Client: The target is the conjugative transposon protein TcpC from Intrasporangiaceae.

Target sequence: MVARYYRDAARGLYEPAKTSPSFFEGSSSGTALVDNVNALNAAKAQKIRVTGETKLKSVQHVKTDLTMDLKSTPPAVPIVTFLVCYDVTGVNVVDSRGKSIVPASRKPTGLRLVGVVNREYPSPDGWRVEYVQPKADSC

Starting minibinder: MSEEELEELARRFVESEDWLKGAEELLAFLFKVPPEKFPRLPNPFRIFLIMSQMFPPESAREIFREAFEEYLREKRR

Predicted structure:
Amino acid sequence: MVARYYRDAARGLYEPAKTSPSFFEGSSSGTALVDNVNALNAAKAQKIRVTGETKLKSVQHVKTDLTMDLKSTPPAVPIVTFLVCYDVTGVNVVDSRGKSIVPASRKPTGLRLVGVVNREYPSPDGWRVEYVQPKADSC
Amino acid sequence: MSEEELEELARRFVESEDWLKGAEELLAFLFKVPPEKFPRLPNPFRIFLIMSQMFPPESAREIFREAFEEYLREKRR
Repeated sequence: MVARYYRDAARGLYEPAKTSPSFFEGSSSGTALVDNVNALNAAKAQKIRVTGETKLKSVQHVKTDLTMDLKSTPPAVPIVTFLVCYDVTGVNVVDSRGKSIVPASRKPTGLRLVGVVNREYPSPDGWRVEYVQPKADSC
Repeated sequence: MSEEELEELARRFVESEDWLKGAEELLAFLFKVPPEKFPRLPNPFRIFLIMSQMFPPESAREIFREAFEEYLREKRR
């Protein structure tokens, strides 16, 4: 699911004018979905698009909690948490004239805590990235 | 949030040594903006939403800083 999330996050912005917000629903939910949709709407308004691919340098399992209690406050859903080192060297962002707006000082890698939940557990197709939290600006 | 509050938050983000905390505050505010209001957001904030999704926060901050300085320059005209 993590690899699909990063793939969809980039590909959804390749042609923002043609992308529906529902494009992200196969790989993200919760705040991660809102993040994707907000970036899409901003890219549409700005007439900016993405090229290239984010690469995953490492995905380290941190925690698994399969507790499911939809009546609790907050609701408990099964979650698996990862530390993800991602590489954006191959990712470019261009304006309507095709000019890159990525600064030369761009950090090539970053570290994120990624929470993957399943509200349809035990269905294997129910896993979605629920949230992404920045942890470091390199790895 | 007024335009003045948004600009103050942006200034703190650009000037902060704690870029992770600054990015979290700015994203939390932008998270509350209804999608129909996105075309009315000043340019630097839309750029930040895109860049923070794609890139590490320090890199997104650098892009935002450049765009925000240009926005302020144009506003003073």

Consultant: All the structures and outcomes here are model predictions, with no experimental test behind them.

Client: The first candidate is I50L. In the binder's fourth helix, I50 rests against target A42, A43 and I48. What is the impact on binding strength?

Consultant: Predicted binding strength is about the same, so the start remains the working design. Leucine keeps target A43 and I48 and trades A42 for V93, while binder L49 also loses A42. This nonpolar patch seems to accept either branched side chain.

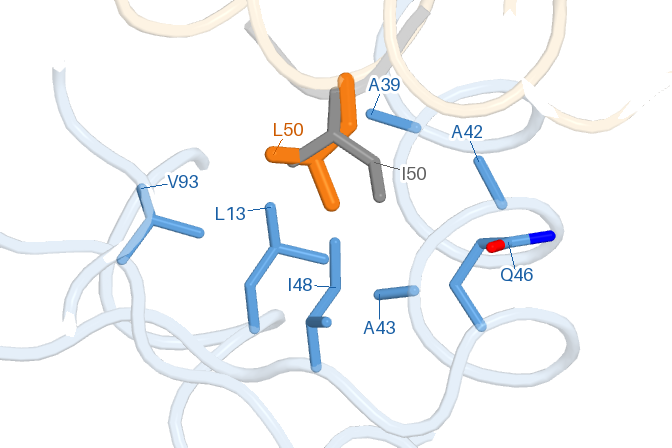
I50L near target A42, A43, I48 and V93, with the old side chain gray, the new one orange and target residues blue. Dashes in these pictures mark polar contacts in a single prediction; a bond that most other predictions lack is treated as absent in the text.

Client: Binder P56, in a loop, touches target Y86, K107, G110 and D137. Does P56N gain or lose affinity?

Consultant: Neither; modelled affinity is essentially unchanged, and proline stays. Asparagine still meets target K107 and D137, and hydrogen bonds to the backbones of T109 and D137. The binder backbone also bonds to target Y86 here and to R112 at F55. These polar links may make up for the missing ring.

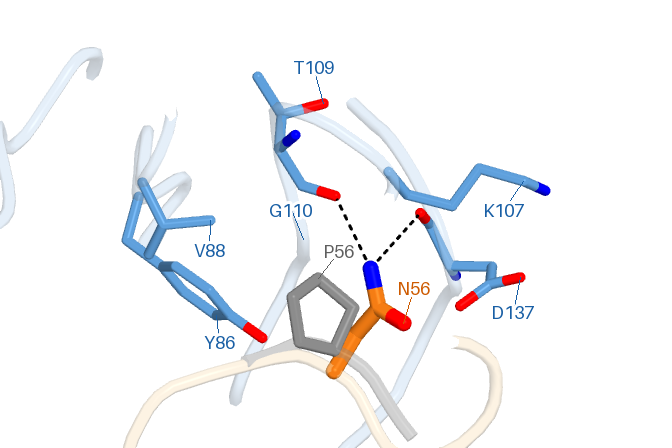
P56N among target Y86, K107, T109, G110 and D137.

Client: Rate P56G, which replaces that same proline beside target Y86: helps, hurts or neutral?

Consultant: It hurts badly in the prediction, and is dropped. The binder has no reliable placement, so there are no new contacts to read. Glycine probably loosens the loop while offering neither proline's packing nor asparagine's side-chain hydrogen bonds.

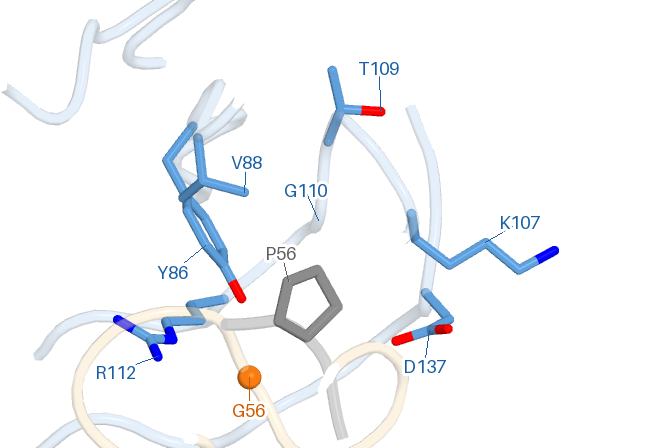
P56G laid onto the earlier design's pose, near target Y86, K107, G110 and D137.

Client: L20, in the binder's second helix, leans on target P134. Does L20K help or hurt?

Consultant: Neither, as computed, so leucine is retained. Lysine moves to target K135, lying against it and hydrogen bonding to its backbone, in what looks like an even exchange.

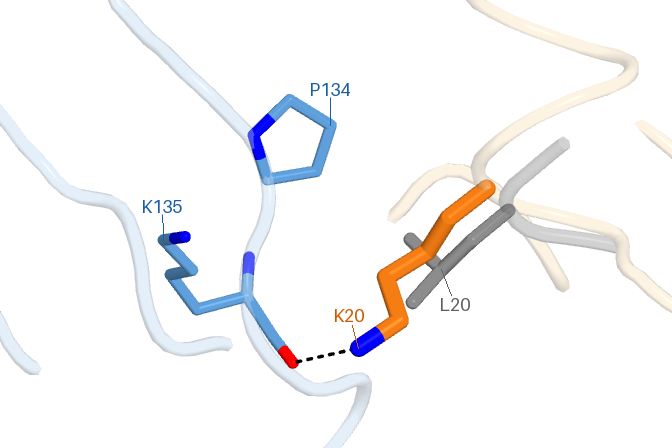
L20K beside target P134 and K135.

Client: Take P35N, N43D and I50N together. Binder P35 grazes target N41, binder N43 hydrogen bonds to target Q46, and binder I50 covers target A42, A43 and I48. How does binding strength respond?

Consultant: It is predicted to fall sharply, and the set is rejected. No dependable bound arrangement emerges. Putting polar asparagine on a nonpolar patch is a plausible cause, but its effect cannot be separated from the others.

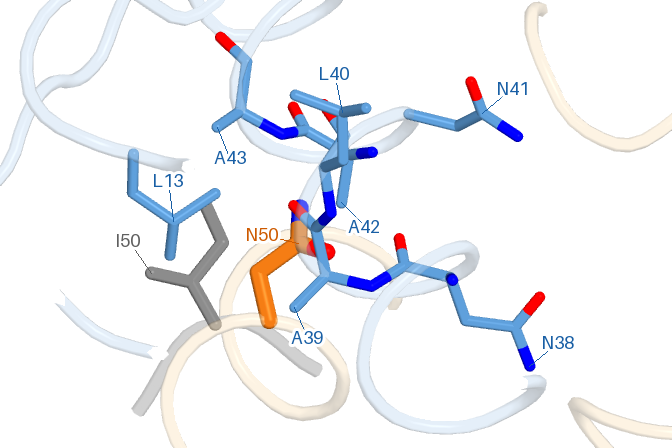
I50N laid onto the earlier design's pose, near target L13, A39, A42 and A43.

Client: Tell me whether I50M alone, at that patch of target A42, A43 and I48, gains or loses affinity.

Consultant: It loses predicted affinity, so isoleucine stays. The binder's position becomes uncertain. Since leucine is tolerated, I infer that hydrophobicity is not enough, and that a compact, branched side chain fits better than a long, flexible one.

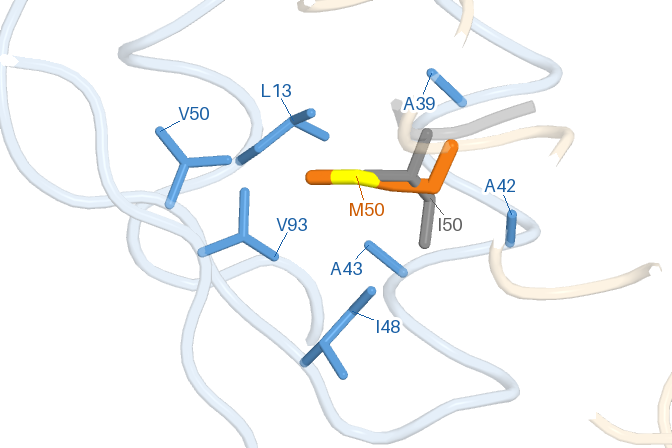
I50M among target A42, A43, I48, V50 and V93.

Client: How do you rate F31I, I50Y and Q53M combined? Binder F31 touches target T31 and V34, and binder I50 sits on the same patch. Binder Q53 hydrogen bonds to target Y5 and N36, lies against D35 and A39, and bonds to R112 through its backbone.

Consultant: The combination is expected to hurt greatly and is discarded. It gives no trustworthy model of the complex. Tyrosine may crowd the patch, and methionine lacks glutamine's hydrogen-bonding amide, but no single substitution can be blamed.

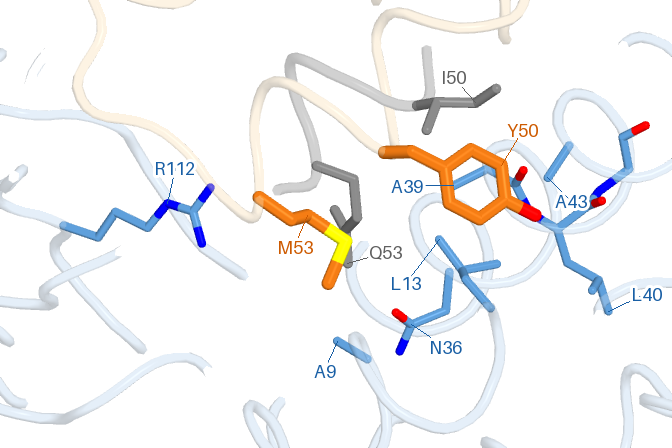
I50Y and Q53M laid onto the earlier design's pose, near target L13, N36, A39, A43 and R112.

Client: The binder's loop residue F55 nestles among target V88, V91, V93, V102 and R106. Does F55H help or hurt?

Consultant: It hurts predicted binding severely, so phenylalanine remains. The variant cannot be placed with confidence. Histidine is smaller and more polar, which probably suits a valine-lined pocket poorly.

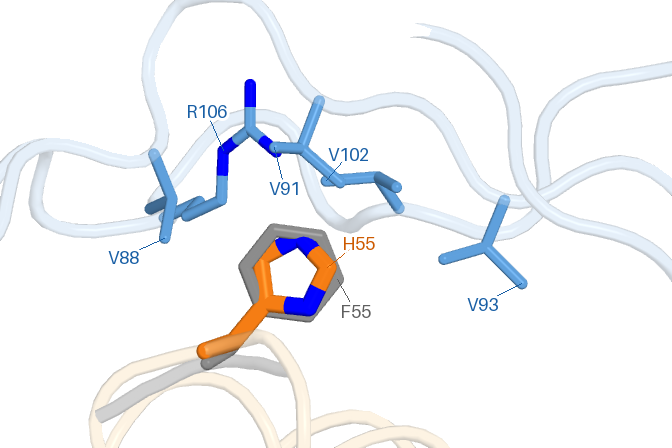
F55H among target V88, V91, V93, V102 and R106.

Client: Identify the impact of Q53H, replacing the glutamine whose side chain bonds to target Y5 and N36.

Consultant: Computed binding strength is little affected, and glutamine stays. Histidine loses the bond to target Y5, but preserves the one to N36, the backbone bond to R112 and the contact with D35 and A39. The Y5 bond therefore looks dispensable.

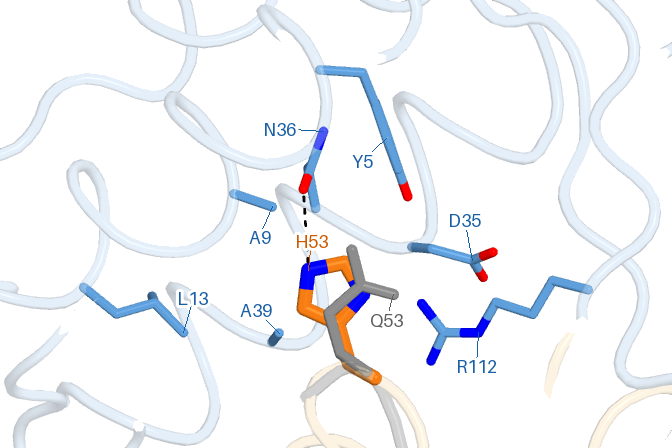
Q53H near target Y5, D35, N36, A39 and R112.

Client: Back in the binder's second helix, F31 lies against target T31 and V34. Does F31R gain or lose affinity?

Consultant: It gains a great deal of predicted affinity and becomes the working design. Arginine still covers target T31 and V34 and adds a salt bridge to D35, which binder L27 now touches too. Its long stem likely stands in for the ring while its positive tip pairs with the acid.

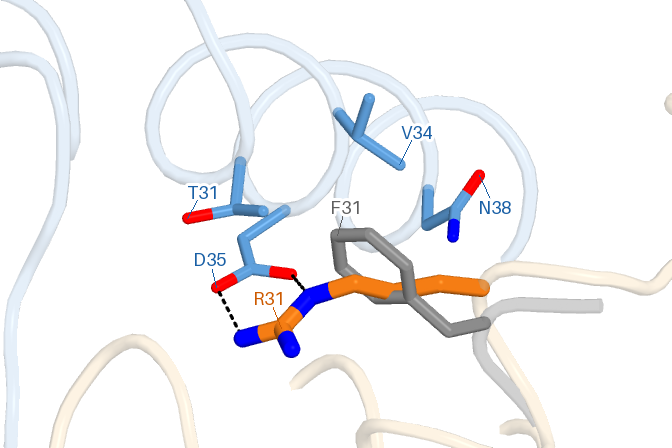
F31R beside target T31, V34, D35 and N38.

Client: On that background, rate P56F, at the loop proline that meets target Y86, K107, G110 and D137.

Consultant: It hurts in the model and is not kept. Phenylalanine lies against target P134, A136 and D137, with a backbone bond to Y86. Binder S52 loses its backbone bond to target R112, and binder E58 loses its backbone bond and packing with target D137. The bulky ring may push the neighboring residues out of place.

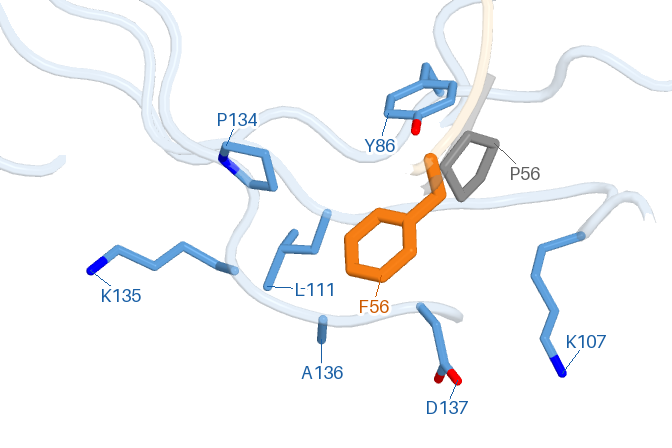
P56F near target Y86, K107, P134, A136 and D137.

Client: Binder R31 covers target T31 and V34 and pairs with D35. Does R31K help or hurt?

Consultant: It hurts modelled binding heavily, so arginine stays. Lysine retains target V34 and the D35 salt bridge but misses T31. Binder L27 and L49 lose target D35 and N38 respectively, though some packing appears elsewhere. Charge alone seems insufficient. Arginine's reach and broad tip may matter, but the contacts only partly explain so large a drop.

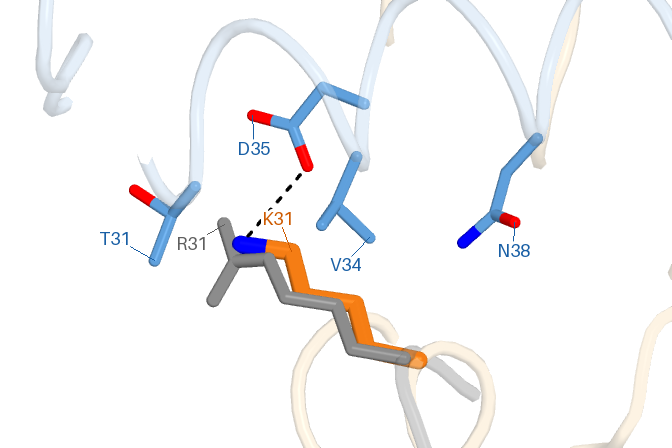
R31K beside target T31, V34, D35 and N38.

Client: R46, in the binder's fourth helix, lies along target A42, A45 and Q46. What does R46D do to binding strength?

Consultant: Predicted strength hardly moves, and the substitution is not adopted. Aspartate touches target A42 and hydrogen bonds to target Q46 but gives up A45, while binder F38 leaves target N38 and N41. A positive charge appears unnecessary here.

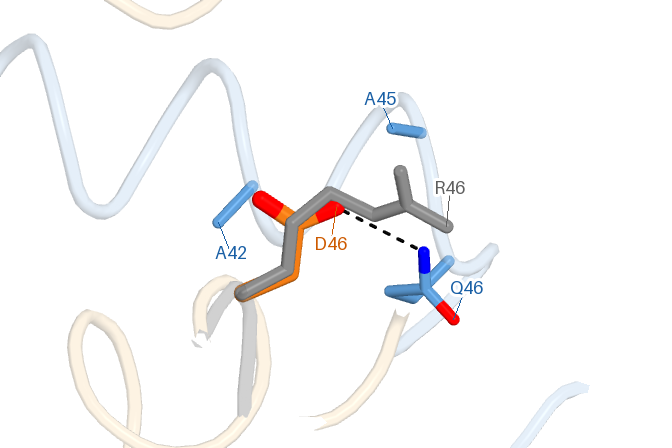
R46D beside target A42, A45 and Q46.

Client: E62, in the binder's fifth helix, touches target P103 and hydrogen bonds to S105. Tell me whether E62A gains or loses affinity.

Consultant: Neither; expected affinity is about the same, and glutamate remains. Alanine still reaches target P103 without bonding to S105. That bond probably adds little, perhaps because water competes for it.

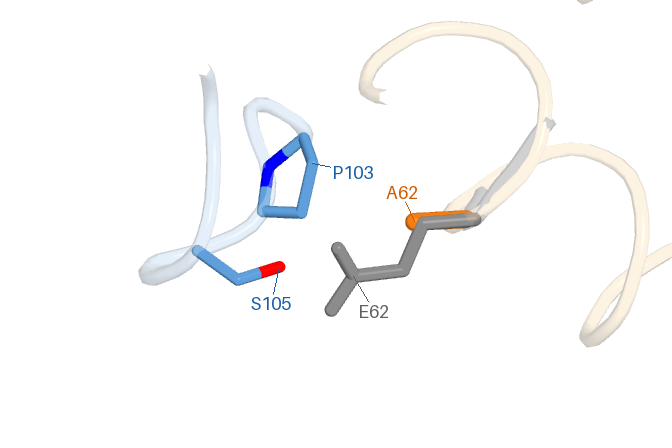
E62A beside target P103 and S105.

Client: Its neighbor in the binder, I63, only brushes target I101. Rate I63A: helps, hurts or neutral?

Consultant: It helps predicted binding and joins F31R in the working design. Alanine settles against target P103, binder I47 meets target I101, and binder L20 meets target P134 and K135. Trimming a little-used side chain may let the binder seat more snugly.

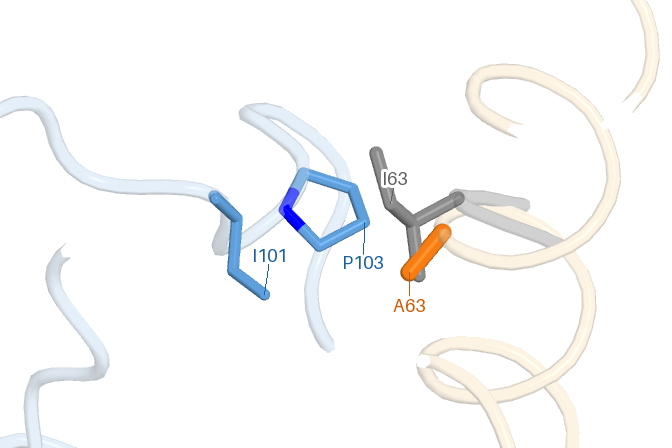
I63A beside target I101 and P103.

Client: Do F38V, R46Q and M51L together help or hurt? Binder F38, in the third helix, contacts target N38, N41 and A42. Binder R46 lies along target A42 and A45 and bonds to Q46, and binder M51 touches target V93, I101 and V102.

Consultant: They help, by the prediction, and all three are carried forward. Valine keeps target N41 and A42, glutamine keeps target A42 and the bond to Q46, and leucine keeps target V93 and I101. Binder P39 now reaches target A45. More compact side chains may allow a closer fit, though none can be credited individually.

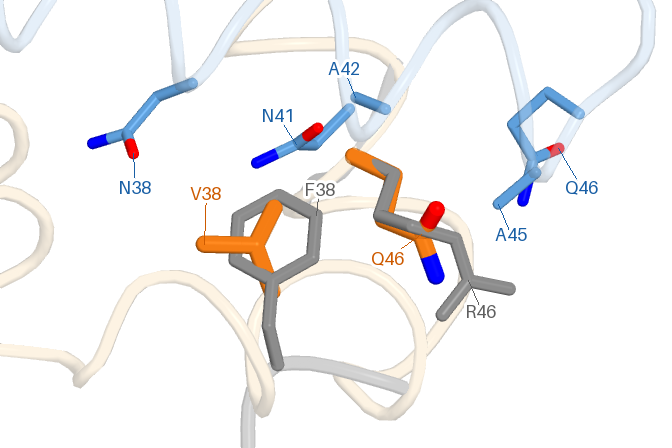
R46Q and F38V near target N38, N41, A42, A45 and Q46.

Client: M54 ends the binder's fourth helix, against target A10 and V50. Identify the impact of M54S.

Consultant: Modelled binding strength is roughly unchanged, so methionine stays. Serine merely skims target Y86, V88, V91 and R112. Binder W19 loses target D137, and binder Q53 its bond to target Y5. In return, binder L30 makes a backbone bond to target N38 and binder I50 touches target Q46, which may offset those losses.

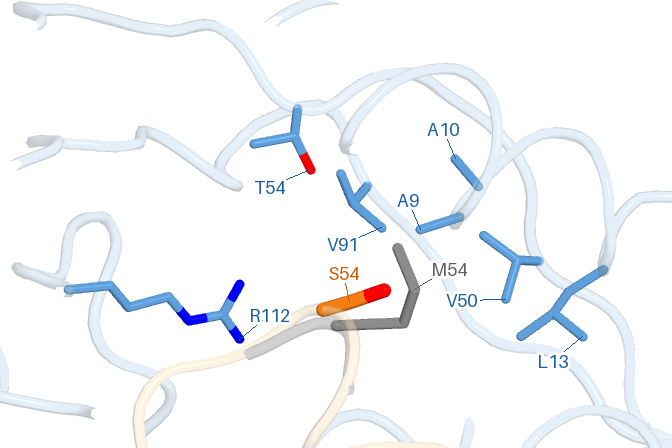
M54S near target A10, V50, V91 and R112.

Client: Does a candidate with L20A, E24N and R31L gain or lose affinity? Binder L20 rests on target P134 and K135, binder E24 grazes target Q133 and P134, and binder R31 engages target T31, V34 and D35.

Consultant: It loses a great deal of computed affinity and is set aside. Alanine makes no lasting contact, asparagine stays marginal, and leucine covers target T31 and V34 without the salt bridge. Binder P35 and V38 gain contacts, while binder L49 loses target A42. The missing arginine is a likely contributor, given the other results there, but this candidate does not isolate it.

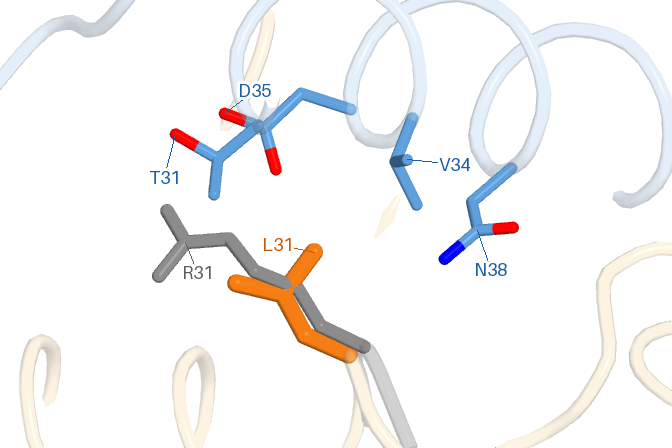
R31L beside target T31, V34, D35 and N38.

Client: Rate R31Y, N43P and E62S together. Binder R31 pairs with target D35, binder N43 bonds to target Q46, and binder E62 touches target P103.

Consultant: They are predicted to hurt, and the working design stands. Tyrosine keeps target V34, loses T31 and hydrogen bonds to D35 in place of the salt bridge. Proline scarcely reaches target Q46, and the binder's own Q46 stops bonding to that residue. Serine keeps target P103. Weaker polar pairing at either site could be responsible.

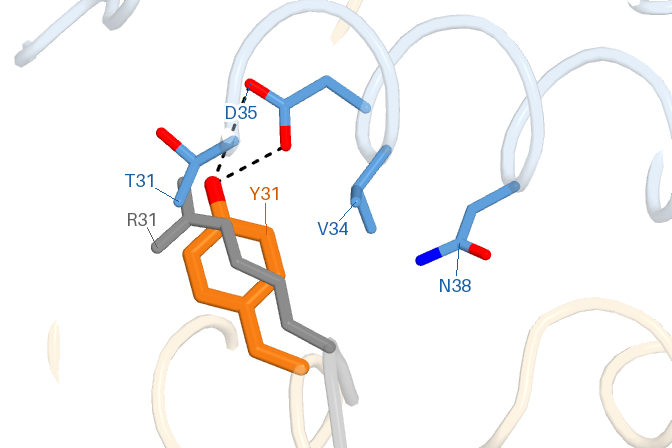
R31Y beside target T31, V34, D35 and N38.

Client: Which design is best overall?

Consultant: The one carrying F31R, F38V, R46Q, M51L and I63A. It is predicted to bind far better than the start, with a confidently modelled interface.

Its sequence: MSEEELEELARRFVESEDWLKGAEELLAFLRKVPPEKVPRLPNPFQIFLILSQMFPPESAREAFREAFEEYLREKRR

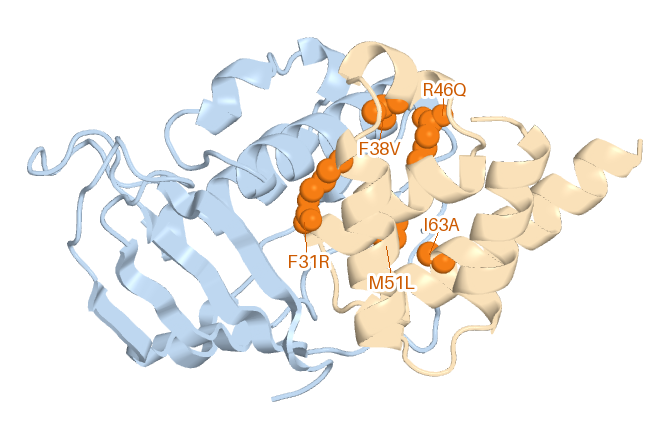
The whole final complex, with the target pale blue, the binder pale orange and the side chains that differ from the start as orange spheres.

Client: What does this target want from a binder?

Consultant: The predictions favor arginine at binder position 31, lying across target T31 and V34 and pairing with D35. They also favor branched isoleucine or leucine at binder 50, against target A43 and I48, and phenylalanine at binder 55, in the target's valine-rich pocket. Binder 53 takes glutamine or histidine, either of which bonds to target N36, and binder 56 takes proline or asparagine beside target Y86, K107 and D137.

Around that core, the models prefer less bulk in the binder: alanine at 63 and, as a set, valine at 38, glutamine at 46 and leucine at 51. Positions 20, 54 and 62 show some tolerance.

On these predictions, avoid lysine at binder 31 despite its matching charge, methionine at 50, histidine at 55, and glycine or phenylalanine at 56. Isoleucine, leucine or tyrosine at 31 and asparagine or tyrosine at 50 also look unfavorable, though that evidence comes only from combined substitutions.